Reshaping a minibinder against ZapA

The target is the cell division protein ZapA from Clostridia: MEKNKVKVTIAGVDYALTTEETPEYTTMLAAEIDEKMKELRAVNPFISTNQAAVLIALDYANSAKKAEQSADNLRAQIKDYLEDASQSKSERDFYKREIDRLKTEQKAGAAQINLFSSEKEPDSAK

The starting minibinder has 64 residues: SSGSSSSSSLEELIKETKRSTYLAIAVLGIVAANDVRKAGGSDDEVNDTLNKALDFANEVTRKI

Predicted complex (target, then binder):
């Protein structure tokens, strides 16, 4: 597996990363972390780099948990839709069979009426 | 624009879960790398610490 070597700067410190991710993705993530560090220090000018990193990590963990919970809720909705769709298909299949049965009964009734009308058949010496 | 579906929205939520989890671990890796530097670690040891954290982040997010 080939790894990419990417140099990034986060909070004034250079890192030489070796990653399976593309350099573009890695640079984008580093820029996002760096921006969050800058934003947090603008609000909390006495915070250390490690304190800022812990708060940023907690914020990402919260976002991950919320996205996970939303995905779980959506999975439950999809399951309910699939169950409803399966029930609707079963109802359509039932009604289709009932319509076909009624068509067969109607066809059989029409044939029986034709026999009574005597246009085709008396029991003549067959 | 195409119409969205519940499956497409689920894929986006999974991607966000993976991304946010990866970034949480990566930021904690930066903390560990800074601790190595403060303990007198070389630039190579600092970078190795962060890269190991990123490898761990990839392992964790692959399971999501």
């Amino acid at each position: 597996m080939e790894k990419n070597k990417v140099k990034v700067t986060i909070a004034g410190v250079d890192y030489a990363l070796t990653t399976e991710e593309t350099p573009e993705y890695t640079t984008m993530l580093a820029a996002e972390i760096d921006e969050k560090m800058k934003e947090l220090r603008a609000v909390n000018p006495f915070i250390s780099t490690n304190q800022a990193a812990v708060l940023i990590a907690l914020d990402y963990a919260n976002s991950a948990k919320k996205a996970e919970q939303s995905a779980d809720n959506l999975r439950a909705q999809i399951k309910d839709y699939l169950e409803d769709a399966s029930q609707s298909k079963s109802e359509r299949d039932f009604y289709k069979r009932e319509i076909d049965r009624l068509k067969t009964e109607q066809k059989a009734g029409a044939a029986q009426i034709n026999l009574f009308s005597s246009e085709k058949e008396p029991d003549s010496a067959k | 624009s195409s119409g969205s579906s519940s499956s497409s929205s689920l894929e986006e939520l999974i991607k966000e879960t993976k991304r946010s989890t990866y970034l949480a671990i990566a930021v904690l890796g930066i903390v560990a790398a800074n601790d190595v530097r403060k303990a007198g670690g070389s630039d190579d040891e600092v970078n190795d610490t962060l890269n190991k954290a990123l490898d761990f982040a990839n392992e964790v997010t692959r399971k999501i």

The site is mostly helical. The binder's first helix follows ZapA from Asn50 to Ile78, across an alanine-rich surface around Tyr60, and also meets ZapA's Leu29, Glu32 and Ile33. Its second helix lies against a target strand, from Tyr15 to Thr18.

All structures and binding changes here are computed predictions, not measurements. Each design is compared with the template, the best sequence up to that point.

The first design makes R37E in the first helix, and affinity probably stays level with the template. Arg37 only grazes ZapA's Val13, and glutamate finds no lasting partner, so the charge reversal seems to have little to disturb. Arginine stays.

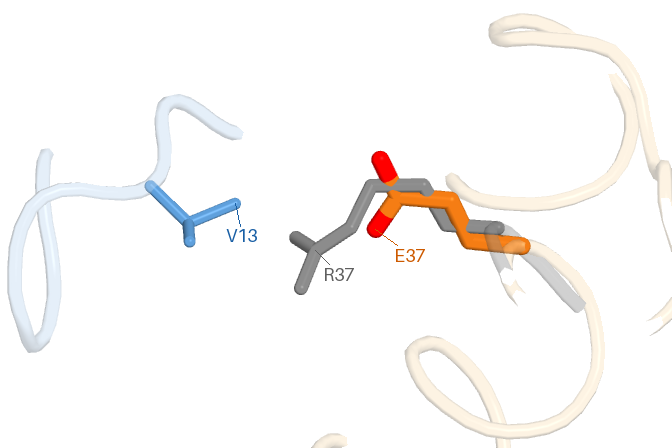
R37E beside ZapA's Val13, with the old side chain gray, the new one orange and the target blue. Each close-up shows one of several predicted models, with close polar atoms joined by dashes; the text follows the consensus of the predictions, so the two can differ.

Predicted binding after L23W is far weaker. Leu23, midway along the first helix, nestles among ZapA's Leu29, Ile33 and Tyr60. The variant cannot be placed reliably, but tryptophan is plausibly too bulky for this hydrophobic pocket.

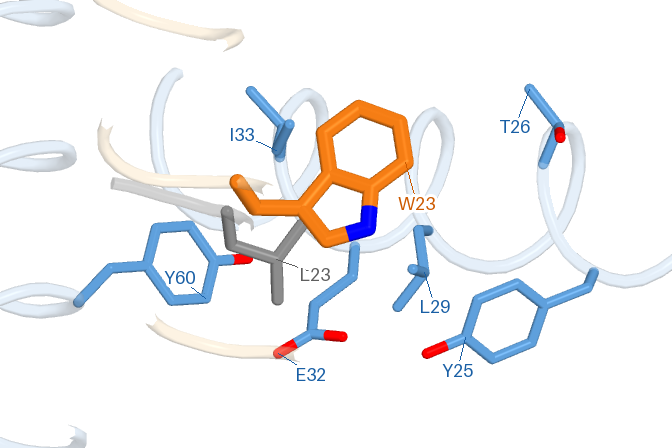
L23W among ZapA's Leu29, Ile33 and Tyr60.

Introduced together, L10K and S20T produce a large predicted loss in binding. In the template, Leu10 rests on ZapA's Ala71, Leu74 and Arg75, and Ser20 on its Ser63 and Ala64. No dependable binding geometry emerges for the variant. Lysine may be unwelcome near the target's arginine, or branched threonine may fit poorly, but the two effects cannot be separated.

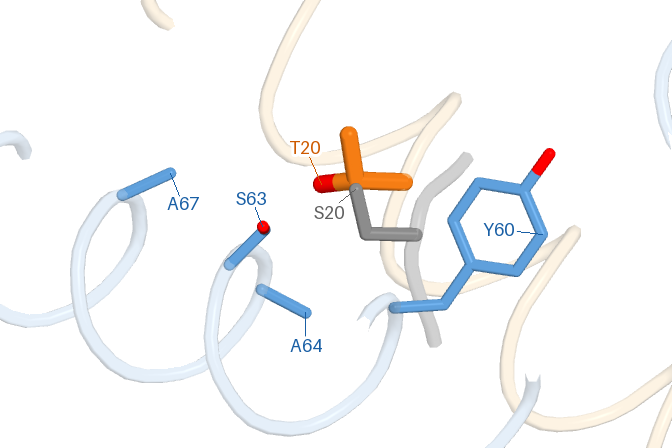
S20T near ZapA's Tyr60, Ser63, Ala64 and Ala67.

Once R19K is made in the first helix, the modelled interaction is undermined. Lysine keeps arginine's salt bridge to ZapA's Glu32 and adds contact with its Leu29, while binder Arg62 pairs with target Glu20. These contacts do not explain the loss, and the template is still the starting sequence.

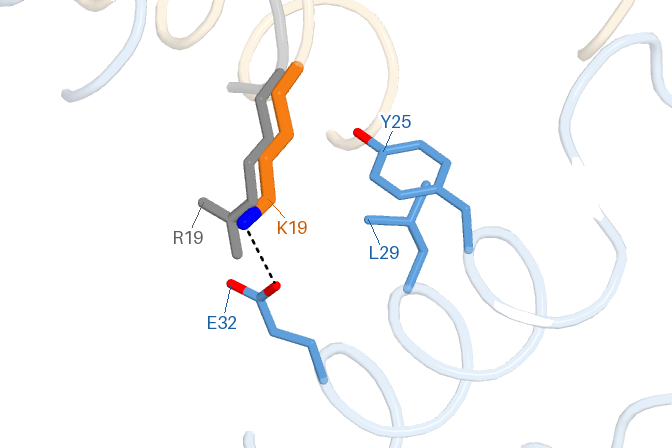
R19K with ZapA's Tyr25, Leu29 and Glu32.

The S20N variant's affinity probably rises above the template's. Asparagine keeps serine's contacts with ZapA's Ser63 and Ala64 and also reaches its Tyr60. The larger polar side chain seems to cover more of the target helix, and this design becomes the template.

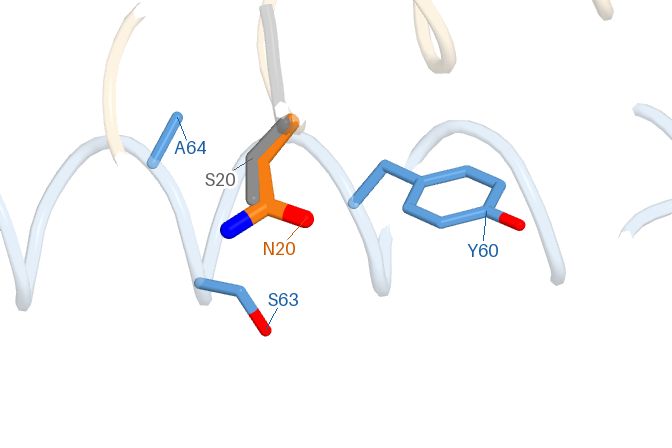
S20N against ZapA's Tyr60, Ser63 and Ala64.

On this new template, computed binding after R19K is again weaker. The salt bridge to ZapA's Glu32 survives, and binder Leu13 picks up target Ala67. A positive charge alone appears insufficient; perhaps arginine's broad guanidinium group engages the carboxylate better than lysine's single amine does.

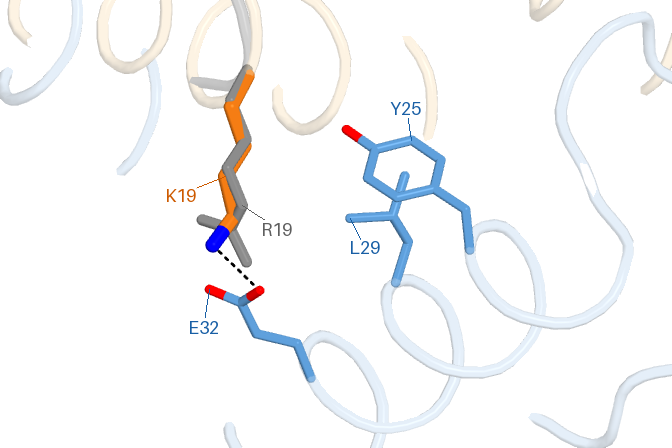
R19K beside ZapA's Tyr25, Leu29 and Glu32.

Introduced into the first helix, L13I and A24G produce a large computed loss in binding. Isoleucine retains leucine's contacts with ZapA's Ser70 and Ala71 and adds its Ala67. Ala24 sits snugly against target Ala57, Tyr60 and Ala61, whereas glycine hardly reaches that patch. Binder Thr17 also loses its hydrogen bond to the backbone of target Glu68. Glycine removes a packing methyl group and tends to loosen helices, making it a suspect, though it is not tested alone.

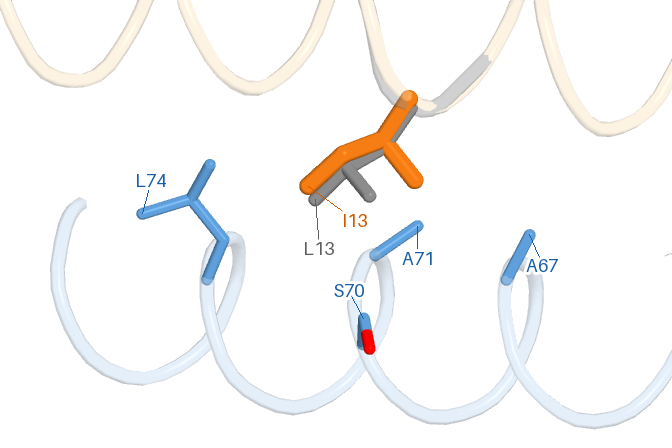
L13I near ZapA's Ala67, Ser70, Ala71 and Leu74.

Once T17I and N20Y are made, the predicted interaction is preserved. Ile17 trades threonine's hydrogen bond for packing against ZapA's Ala67 and Glu68, while Tyr20 touches the same residues as asparagine. Binder Glu16 loses contact with target Ala67. Gains and losses may cancel, and neither replacement is kept.

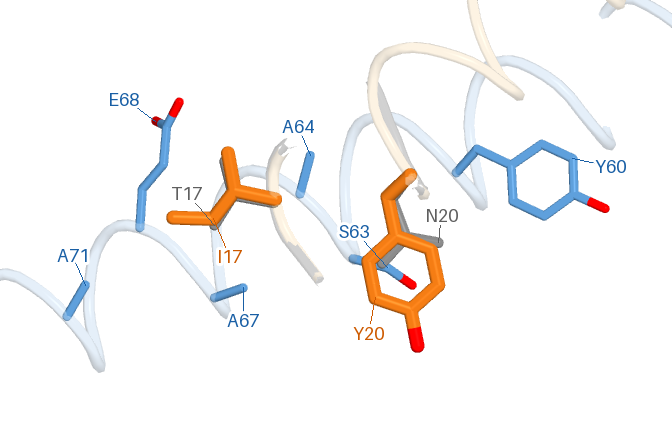
T17I and N20Y along ZapA's Tyr60, Ser63, Ala64, Ala67 and Glu68.

With S7M and D35Q, at opposite ends of the first helix, affinity probably stays level. Ser7 has no stable partner, and methionine merely brushes ZapA's Ile78. Gln35 gives up aspartate's hydrogen bond to target Asn50, suggesting that this bond is dispensable, at least in this pairing.

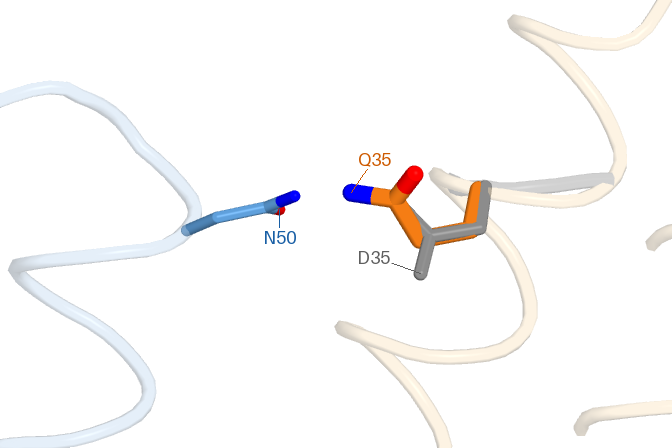
D35Q beside ZapA's Asn50.

Binding after L10Q is expected to be much weaker. In the current template, Leu10 lies against ZapA's Ala71 and Arg75; glutamine touches its Leu74 instead. A polar amide is probably a poor match for the alanine methyl group and the hydrocarbon stem of arginine that leucine covers.

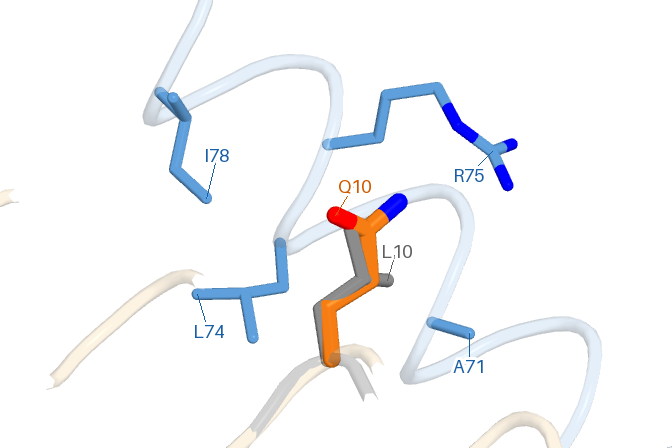
L10Q among ZapA's Ala71, Leu74, Arg75 and Ile78.

Introduced into the template, V27A produces a predicted gain in binding. Val27, at the heart of the interface, contacts ZapA's Ile33, Ala53, Ile56, Ala57 and Tyr60. Alanine keeps only Ala57, while binder Val31 now meets target Ala53. The lost contacts cannot explain a gain, but alanine suits a helix better than valine, which branches close to the backbone, and may let the helix settle. V27A is carried forward.

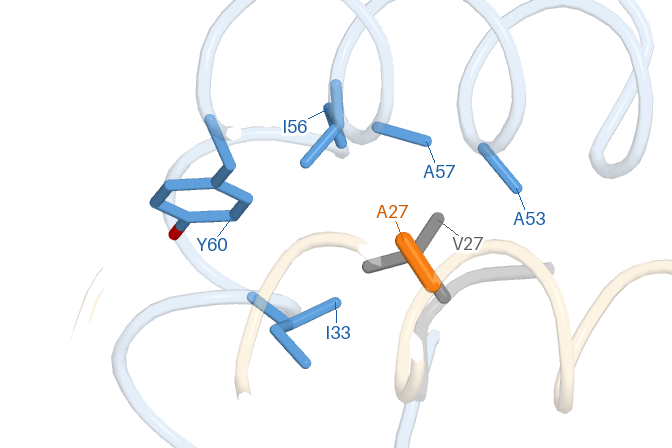
V27A facing ZapA's Ile33, Ala53, Ile56, Ala57 and Tyr60.

Once A27M and N47S are made, the modelled interaction is strengthened. Methionine recovers the contacts valine had, using a flexible, unbranched chain. On the second helix, Ser47 keeps asparagine's packing and backbone hydrogen bond at ZapA's Ala16 but leaves its Tyr15. Binder Ile30, Val31 and Asn51 lose packing against target Ile33, Ala53 and Thr18, respectively. Filling the pocket without strain may outweigh those losses, although serine could contribute too. Both replacements enter the template.

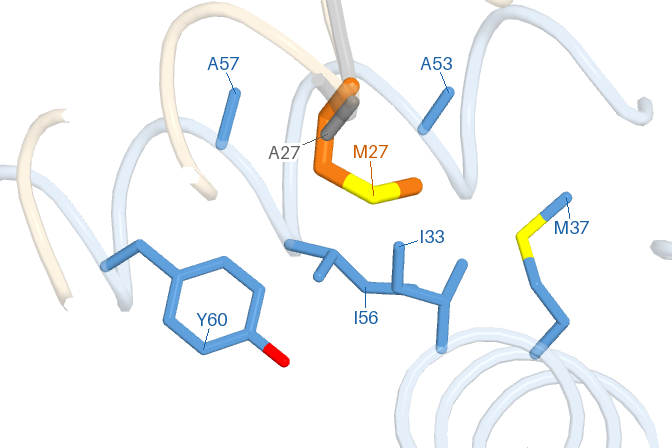
A27M among ZapA's Ile33, Met37, Ala53, Ile56, Ala57 and Tyr60.

The L28I variant's affinity probably matches the template's. Either side chain reaches from the first helix to ZapA's Ala57, so this contact seems to accept both hydrophobic shapes. Leucine stays.

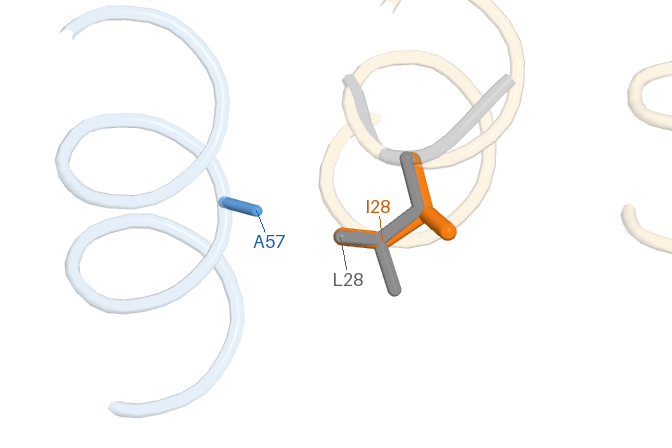
L28I against ZapA's Ala57.

Predicted binding after S9I is about the same. Early in the first helix, Ser9 skims ZapA's Leu74, and isoleucine makes fuller contact with it. Extra hydrophobic packing at this edge apparently adds little, and the replacement is dropped.

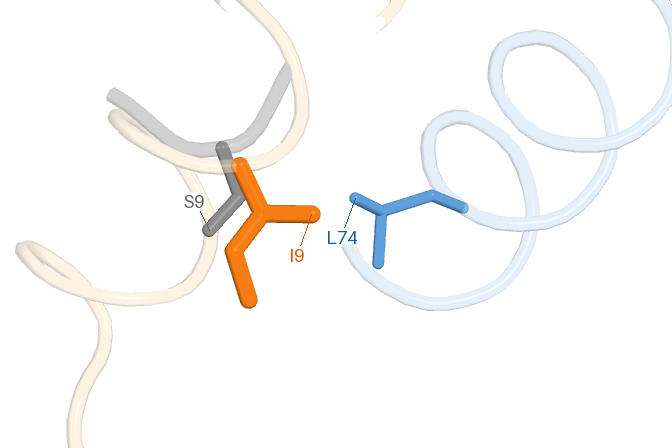
S9I beside ZapA's Leu74.

Introduced into the second helix, S47I and N51D produce a large predicted loss in binding. Both original residues hydrogen-bond to the backbone of ZapA's Ala16, and Asn51 also bonds to that of its Thr18 and touches its Leu17. The variant's placement is uncertain. Neither new side chain normally donates a hydrogen bond, so either could leave the target strand short of a partner.

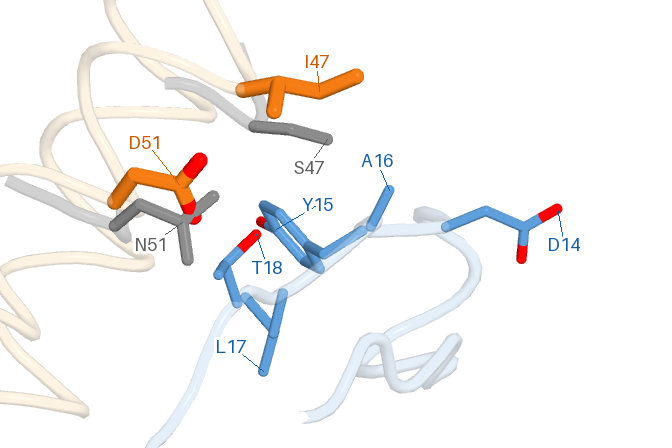
S47I and N51D laid onto the template's pose, beside ZapA's Asp14 through Thr18.

Once E16D is made, the computed interaction is preserved. Glu16 leans from the first helix onto ZapA's Ala67, which the shorter aspartate scarcely reaches. The charge is unchanged and the contact appears minor. Glutamate stays.

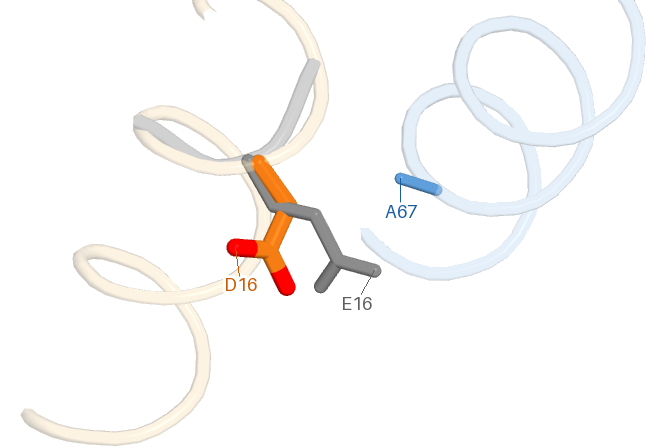
E16D near ZapA's Ala67.

The L10I variant's affinity probably stays level with the template. Isoleucine gives up ZapA's Ala71, keeps its Arg75 and gains its Leu74 and Ile78. Alongside the glutamine result, this suggests that hydrophobic character matters more here than exact shape. Leucine is retained.

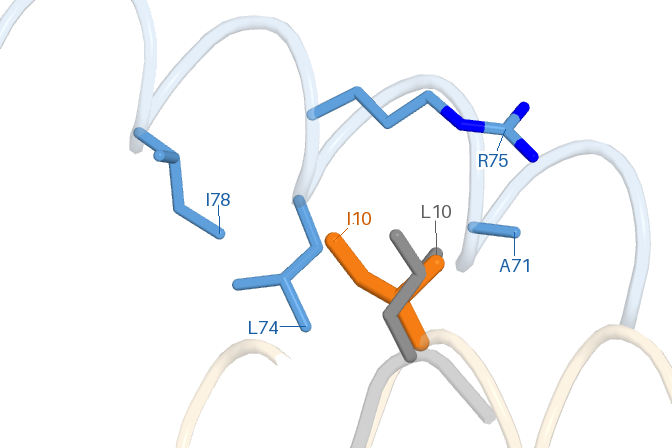
L10I among ZapA's Ala71, Leu74, Arg75 and Ile78.

Modelled binding after A24I is far weaker. Isoleucine still touches ZapA's Tyr60 and Ala61, but both it and binder Leu28 lose target Ala57. Binder Thr17 loses its hydrogen bond to target Glu68, although binder Ile30 regains target Ile33. The extra bulk probably wedges apart helices that alanine lets sit close together.

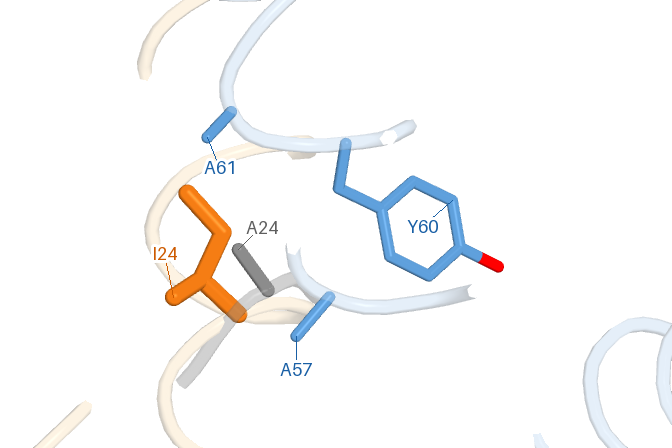
A24I against ZapA's Ala57, Tyr60 and Ala61.

The best design carries S20N, V27M and N47S, and is predicted to bind far better than the start, with a confidently modelled interface: SSGSSSSSSLEELIKETKRNTYLAIAMLGIVAANDVRKAGGSDDEVSDTLNKALDFANEVTRKI

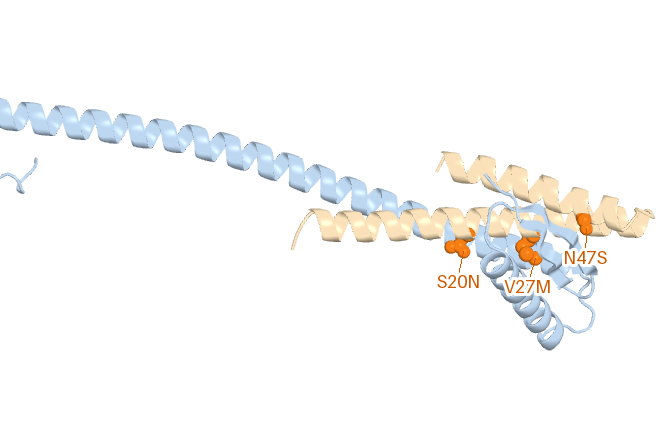
The final complex, with ZapA pale blue, the binder pale orange and the side chains changed from the start as orange spheres.

Against ZapA, the predictions favor a hydrophobic first-helix face with carefully sized side chains. That means leucine or isoleucine at binder position 10, leucine at 23, and alanine at 24, where the helices appear to approach closely. At 27, unbranched alanine does better than valine, and methionine paired with Ser47 does better still.

Around that core, they favor asparagine over serine at binder position 20, arginine at 19 opposite ZapA's Glu32, and hydrogen-bond donors at 47 and 51 for the target strand's backbone. They argue against a polar residue at 10, extra bulk at 23 or 24, lysine at 19 and, less certainly, glycine at 24. The replacements tried at binder positions 7, 9, 16, 28, 35 and 37 make little predicted difference.